# Fitting a nanobody to a Faecalicoccus DUF1307 protein

How can a binder cover greasy side chains without stranding the polar groups beside them? This site on a DUF1307 domain-containing protein from Faecalicoccus mixes methionines, isoleucines and phenylalanines with acids, amides and hydroxyls, across both helices and strands. All structures here are modelled, and every effect on binding is computed from them rather than measured.

Target sequence: MNGGVMEVSSDFEYNKDKDIILSQKQHTLITVSDQNTYDQMVQTFQASQQANDYKDIKGVSYSFENNDENLSIDETIDINFNTISSDDYHVMVNGQTDVKGTSSPIISATKTKENLESMGFVCEMQ

Starting nanobody: QVQLVESGGGLVQAGGSLRLSCAASGFTISNYNVYWYRQAPGKEREWVAAINYSGSTTRYADSVKGRFTISRDNAKNTVYLQMNSLKPEDTAVYYCNVFKRVLFEPFIEYWGQGTQVTVSA

A model of the two together, with the target as the first chain:
């Protein structure tokens, strides 16, 4: 047992006419059942934040809160697609885009919805 | 299989230097942020240094700042920790770690087995 449950939701802003994502806000709640697993997870998230991994990335805001009582981490990632570089975005999606470089990525809203649905997400467009 | 292997530890006199290596296999380290941690007997593991995936940003714990330097050689799939002006309080097992958050997926984390550094007075 990896000792955990992960709940992920993302809200996107997009330009409907151009089919271009403008921003993304992702919430992730990670809950584990084992104290040792919890302690190690918190240490790793805290070390990453202490190292300022996200402070120097343009277009990304990152925060998390841990809850010792629930053995959980509540994480928020905000992305501004007019500001983030394609290189940085490529890393954040674990290499799942072909777009690289210092200019900001142009990401299709409809293709993103299709991809997320193939991963099992329920998606709604307004 | 994914593996991180540390090497270069040993016994050194106070004031001396060591260079630790962290070699990755089964994955390409160039897309990962890399961290060094250490753990002395009876103490909690503590973060020591970090280098981001491009090598453009390095960070250090206050206790090692100015003495330790982290670097990466992506062509060799390896990260280094140069430790200078070593003190007895630097005695610990040193661990290499990769950690990153990715969108829509669990975080990615791998640990090495550690290498012992002993600094004698």
């Amino acid at each position: 047992m990896n000792g955990g449950v992960m709940e992920v939701s993302s809200d996107f802003e997009y330009n409907k006419d151009k089919d271009i994502i403008l921003s993304q806000k992702q919430h992730t709640l990670i809950t584990v059942s084992d104290q040792n697993t919890y302690d190690q997870m918190v240490q790793t998230f805290q070390a990453s934040q202490q190292a300022n991994d996200y402070k120097d990335i343009k277009g990304v805001s990152y925060s998390f809160e841990n809850n010792d009582e629930n053995l959980s981490i509540d994480e928020t990632i905000d992305i501004n697609f007019n500001t983030i570089s394609s290189d940085d975005y490529h890393v954040m999606v674990n290499g799942q885009t072909d777009v690289k470089g210092t200019s900001s990525p142009i990401i299709s809203a409809t293709k993103t919805k299709e991809n997320l649905e193939s991963m099992g997400f329920v998606c709604e467009m307004q | 299989q994914v593996q991180l292997v540390e090497s270069g530890g040993g016994l050194v006199q106070a004031g001396g230097s060591l260079r630790l290596s962290c070699a990755a296999s089964g994955f390409t380290i160039s897309n990962y942020n890399v961290y060094w941690y250490r753990q002395a007997p009876g103490k909690e593991r503590e973060w020591v240094a970090a280098i981001n995936y491009s090598g453009s940003t390095t960070r250090y714990a206050d206790s090692v700042k100015g003495r330790f330097t982290i670097s990466r050689d992506n062509a060799k799939n390896t990260v280094y920790l140069q430790m200078n002006s070593l003190k007895p309080e630097d005695t610990a097992v040193y661990y290499c770690n990769v950690f990153k958050r990715v969108l829509f997926e669990p975080f990615i984390e791998y640990w090495g087995q550690g290498t012992q550094v002993t600094v004698s007075a």

Numbering is sequential along each chain, without an antibody scheme. Residues belong to the nanobody unless marked as the target's, and CDR1 to CDR3 are its binding loops. Each candidate is built from and compared with the current lead, initially the starting nanobody.

## Candidate 1: phenylalanine 99 to alanine, leucine 103 to asparagine

In CDR3, Phe99 rests against target Thr44, Phe45 and Ser48. Leu103 touches target Ile77, Ile79 and Met92, sharing a backbone hydrogen bond with the last. What do a methyl and an amide do here?

Result: Predicted binding is weaker, and the lead stays. No reliable pose emerges, so lost hydrophobic contact is only a plausible cause.

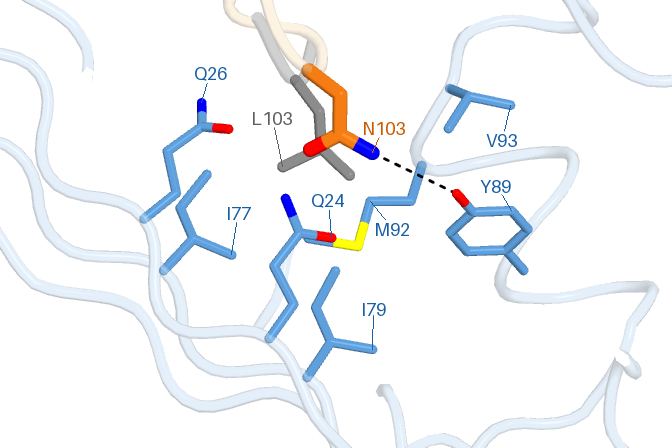
Leucine 103 to asparagine near target Ile77, Ile79 and Met92, with the old side chain gray, the new one orange and target residues blue. In every panel, a dashed line is a polar contact in that particular model; some don't hold up in repeat predictions, and the text doesn't count them.

## Candidate 2: asparagine 31 to arginine, tyrosine 35 to tryptophan

In CDR1, Asn31 grazes target Val91, while Tyr35 contacts target Ser48 and hydrogen-bonds to target Asp53. How do larger side chains fare?

Result: Computed binding goes down, and neither change is kept. The pose is uncertain, though tryptophan's bulk or missing hydroxyl could matter.

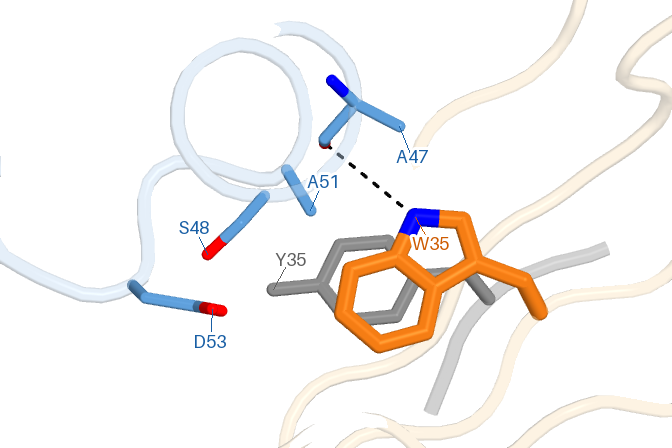
Tyrosine 35 to tryptophan beside target Ser48 and Asp53.

## Candidate 3: leucine 103 to valine

Leu103 reaches target Ile77, Ile79 and Met92. What happens when it is one carbon shorter?

Result: Predicted binding is about the same, so leucine stays. Valine keeps the contact and backbone bond with target Met92 but misses both isoleucines, suggesting that reaching them is dispensable.

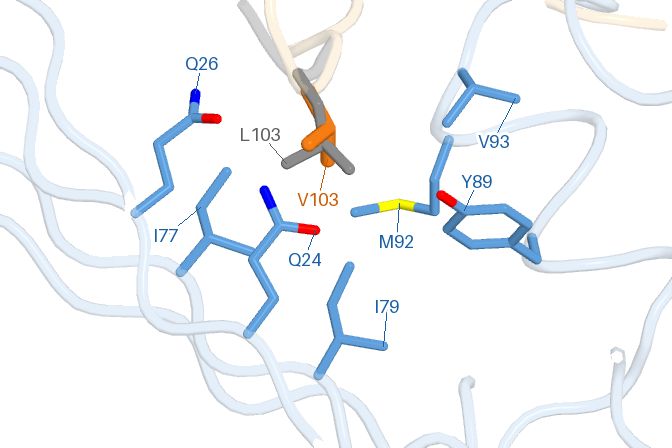
Leucine 103 to valine near target Ile77, Ile79 and Met92.

## Candidate 4: phenylalanine 99 to leucine, leucine 103 to isoleucine

Phe99 lies on the helix around target Phe45, and Leu103 by target Ile77 and Met92. What comes of different hydrophobic shapes?

Result: Computed binding goes down, leaving the lead in place. There is no dependable pose. Since position 103 tolerates the similarly branched valine, the lost ring is the likelier cause.

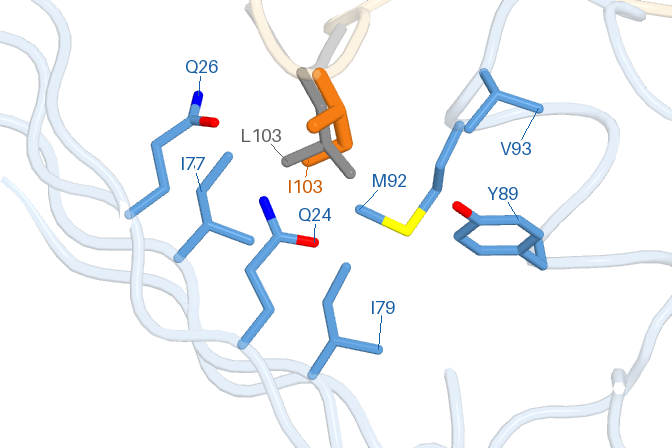
Leucine 103 to isoleucine near target Ile77 and Met92.

## Candidate 5: asparagine 33 to arginine, lysine 100 to arginine

Asn33 in CDR1 touches target Asp53, and Lys100 in CDR3 hydrogen-bonds to target Asn94. How does the site respond to two arginines?

Result: Predicted binding is stronger, and this becomes the current lead. Arg33 forms a salt bridge with target Asp53, while Arg100 bonds to the backbone of target Asn94. Pairing opposite charges probably helps, but the two contributions cannot be separated.

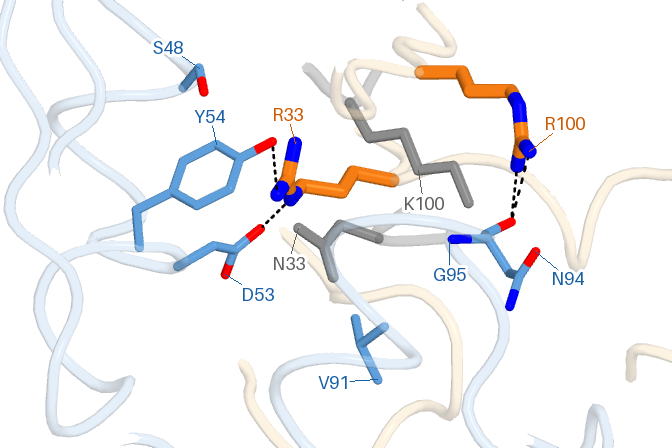
Asparagine 33 to arginine and lysine 100 to arginine, with target Asp53 and Asn94.

## Candidate 6: tyrosine 35 to threonine, leucine 103 to arginine

Tyr35 now leans on target Ala47 and Ser48, and Leu103 on target Ile77 and Met92. What do a small alcohol and a positive charge bring?

Result: Computed binding goes down sharply, and both changes are dropped. No pose can be trusted, but removing a ring or placing charge among greasy residues could each be costly.

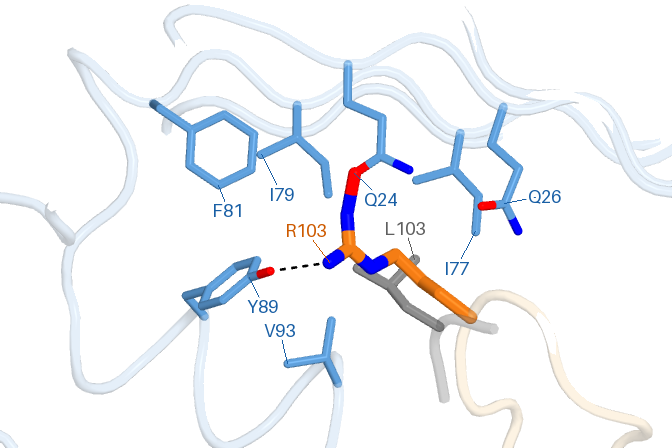
Leucine 103 to arginine near target Ile77, Ile79 and Phe81.

## Candidate 7: valine 34 to threonine, phenylalanine 107 to tyrosine

Val34 in CDR1 has no consistent target contact. Phe107 in CDR3 nestles against target Ile30, Met41 and Phe45. What does a hydroxyl at each position do?

Result: Computed binding goes up, and both changes join the lead. Tyr107 keeps the same partners, and Thr34 still has none. Arg101 gains target Phe45 as Leu103 loses target Ile77, which does not clearly explain the improvement.

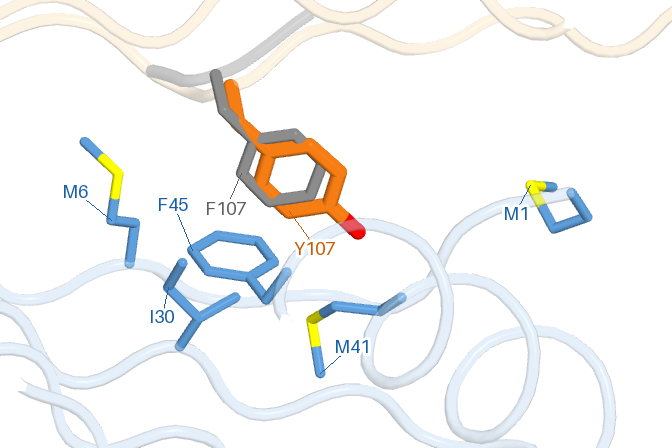
Phenylalanine 107 to tyrosine among target Ile30, Met41 and Phe45.

## Candidate 8: leucine 103 to histidine, glutamate 109 to serine

Leu103 holds target Met92, while Glu109, also in CDR3, touches and hydrogen-bonds to target Thr44. How do these polar replacements compare?

Result: Predicted binding is weaker, so the lead stands. His103 adds hydrogen bonds to target Gln24 and Gln26, and Ser109 keeps the bond to target Thr44. The new bonds may not repay the cost of removing water from polar groups, though either change could be responsible.

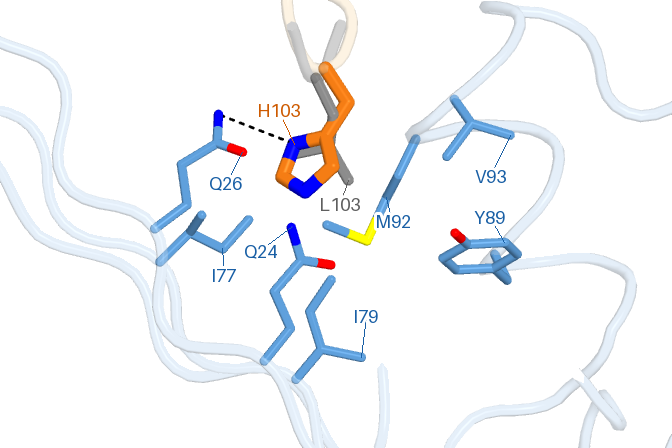
Leucine 103 to histidine beside target Gln24, Gln26 and Met92.

## Candidate 9: arginine 100 to asparagine

Arg100 donates a hydrogen bond to the backbone of target Asn94. What happens with a shorter, neutral donor?

Result: Predicted binding is much weaker, and arginine stays. Asn100 loses the bond and only brushes target Val91 and Gly95. Reach, and perhaps positive charge, appears important.

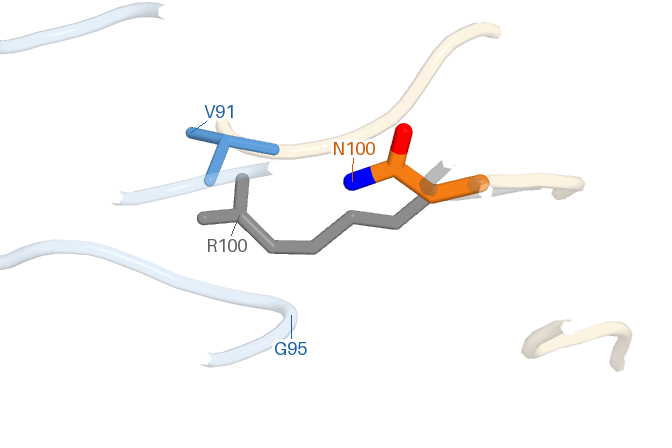
Arginine 100 to asparagine near target Val91 and Gly95, with the old binder laid onto the new pose.

## Candidate 10: phenylalanine 99 to histidine

Phe99 covers target Thr44, Phe45 and Ser48. How does another aromatic ring perform?

Result: Computed binding goes down, so phenylalanine remains. His99 makes only glancing contact with target Ser48 and Asp53. This helix seems to prefer a large nonpolar ring, consistent with the alanine and leucine candidates.

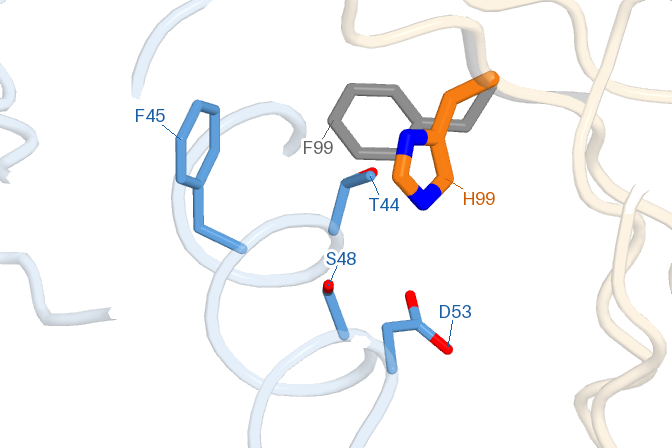
Phenylalanine 99 to histidine by target Thr44, Phe45 and Ser48.

## Candidate 11: leucine 103 to tyrosine, glutamate 105 to tryptophan

Leu103 sits against target Met92, and Glu105 skims target Met6. What do two more aromatics in CDR3 do?

Result: The lead is retained, as predicted binding is far weaker. Crowding is possible, but there is no settled pose to show it.

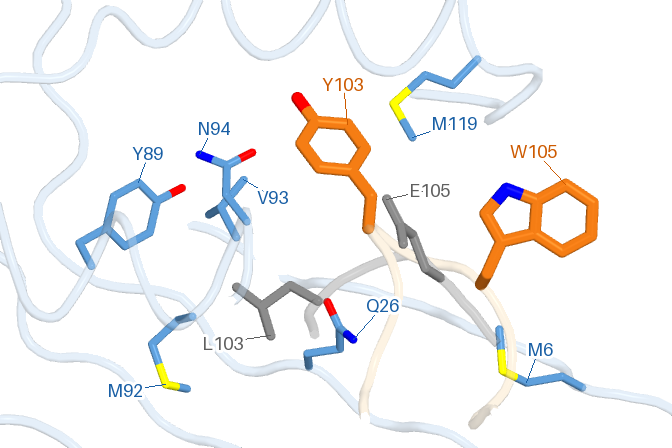
Leucine 103 to tyrosine and glutamate 105 to tryptophan, laid onto the earlier pose near target Met6 and Met92.

## Candidate 12: serine 30 to aspartate, leucine 103 to tyrosine

Ser30 in CDR1 hydrogen-bonds to target Gln96, and Leu103 contacts target Met92. How does tyrosine fare in this pairing?

Result: Computed binding goes down steeply, again without a reliable pose, and the lead holds. The shared Tyr103 suggests a size limit, although it is not tested alone.

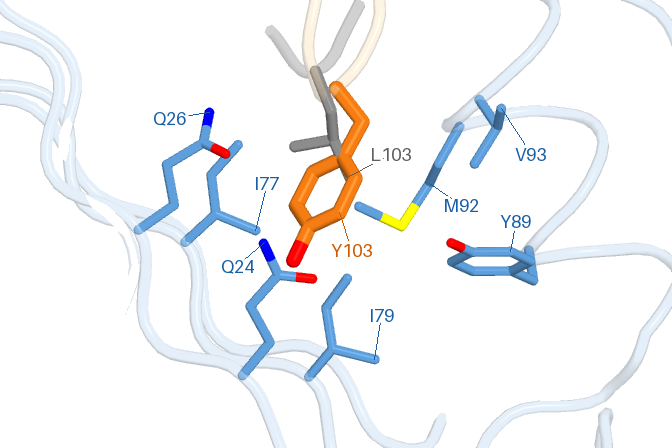
Leucine 103 to tyrosine near target Gln26, Ile77 and Met92.

## Candidate 13: arginine 59 to glycine, arginine 100 to glycine

Arg59 in CDR2 touches target Ala51 and forms a salt bridge with target Asp56. Arg100 bonds to target Asn94. What follows when both side chains go?

Result: Predicted binding is much weaker, and the candidate is set aside. Its pose is unresolved, but candidate 9 suggests that losing Arg100 could be enough.

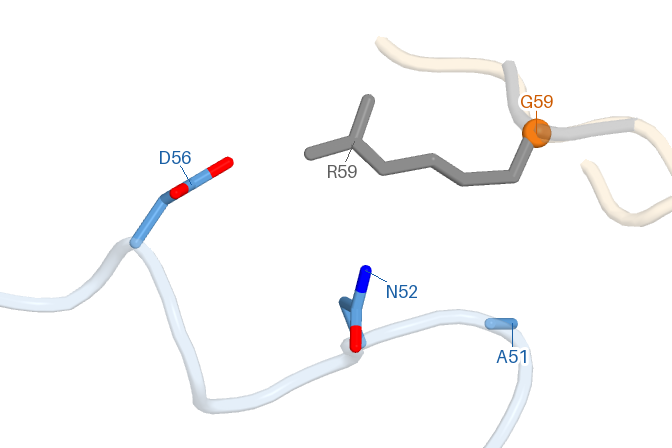
Arginine 59 to glycine, laid onto the earlier pose near target Ala51 and Asp56.

## Candidate 14: glutamate 109 to isoleucine

Glu109 lies against target Thr44 and hydrogen-bonds to it. What does a branched hydrocarbon do here?

Result: Computed binding goes up greatly, making this the current lead. Ile109 keeps the contact without the bond, and Leu103 regains target Ile77. Isoleucine probably suits the threonine's methyl group and avoids partly burying a charge.

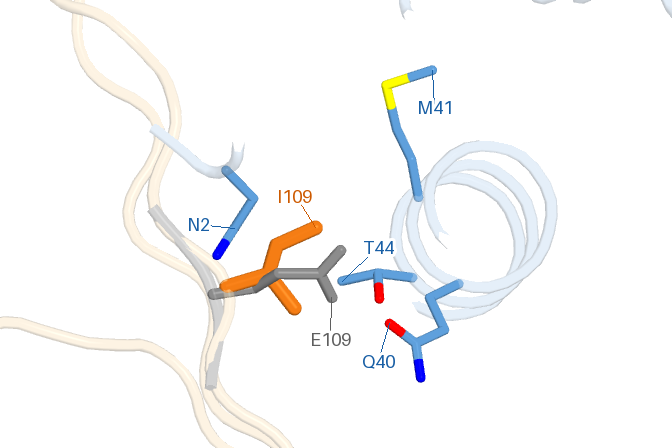
Glutamate 109 to isoleucine beside target Gln40, Met41 and Thr44.

## Candidate 15: asparagine 31 to arginine, isoleucine 109 to serine

Asn31 lightly contacts target Gly95 and Gln96, while Ile109 presses on target Thr44. What is the effect of more polarity at both?

Result: Predicted binding is far weaker, and neither change survives. Arg31 meets target Gln96 and Ser109 bonds to target Thr44, but Asn97 loses its own bond to that threonine, and framework Trp47 and Trp111 lose contacts. Removing isoleucine is a likely cause, though Arg31 may contribute.

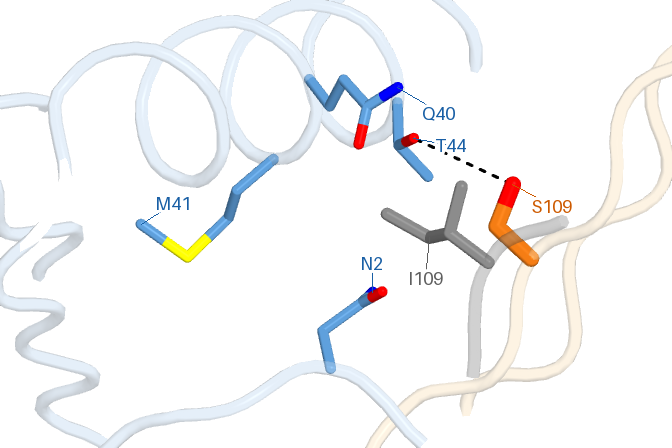
Isoleucine 109 to serine beside target Gln40, Met41 and Thr44.

## Candidate 16: tyrosine 53 to methionine, arginine 59 to glycine

In CDR2, Tyr53 rests on target Val91 and Thr97, and Arg59 pairs with target Asp56. What does replacing both do?

Result: Computed binding is essentially unchanged, and the lead stays. Met53 and Gly59 hardly reach the target, but Thr57 picks up target Lys55 and a hydrogen bond to target Asp56, which may compensate.

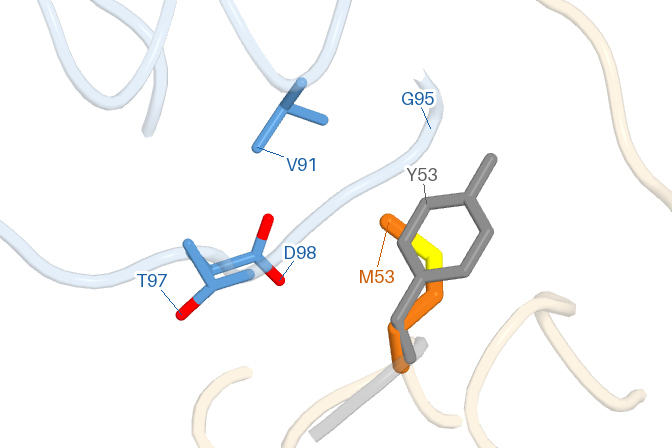
Tyrosine 53 to methionine near target Val91 and Thr97.

## The resulting design

Candidate 14 is the best overall, with far stronger predicted binding than the start. Its new residues are Arg33, Thr34, Arg100, Tyr107 and Ile109.

Final sequence: QVQLVESGGGLVQAGGSLRLSCAASGFTISNYRTYWYRQAPGKEREWVAAINYSGSTTRYADSVKGRFTISRDNAKNTVYLQMNSLKPEDTAVYYCNVFRRVLFEPYIIYWGQGTQVTVSA

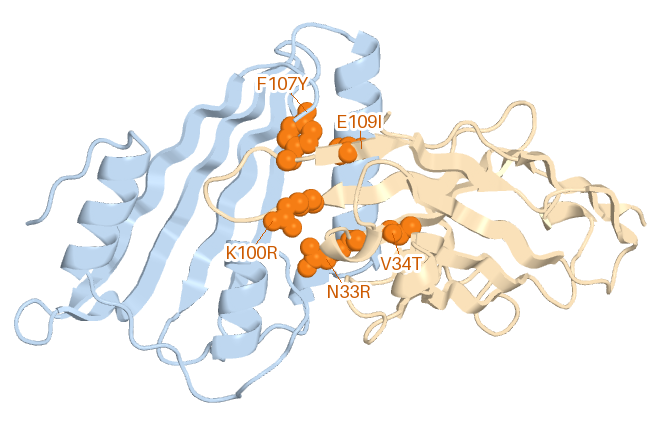
The final complex, with the target pale blue, the nanobody pale orange and the changed side chains as orange spheres.

## What this target wants

The predictions favor an interface carried mainly by CDR3. The clearest preferences, each supported by a single change, are a nonpolar aromatic at 99 and a branched hydrophobe at 109 against the helix bearing target Thr44, plus a long, positive donor at 100 reaching target Asn94.

Arg33, facing target Asp53, and Tyr107, among hydrophobic residues, are favored only as parts of paired changes. Position 103 appears to suit a modest aliphatic side chain, with its backbone bonded to target Met92. Arg101 pairs with target Glu75, and Phe104 meets target Leu116 and Phe121, but neither is varied. The side chains at 53 and 59 look more negotiable.

The predictions argue against shortening 100, replacing the phenyl ring at 99 or making 109 polar. Less certainly, they disfavor replacing Tyr35 or putting bulky or polar groups at 103. At this site, an extra hydrogen bond does not guarantee stronger predicted binding.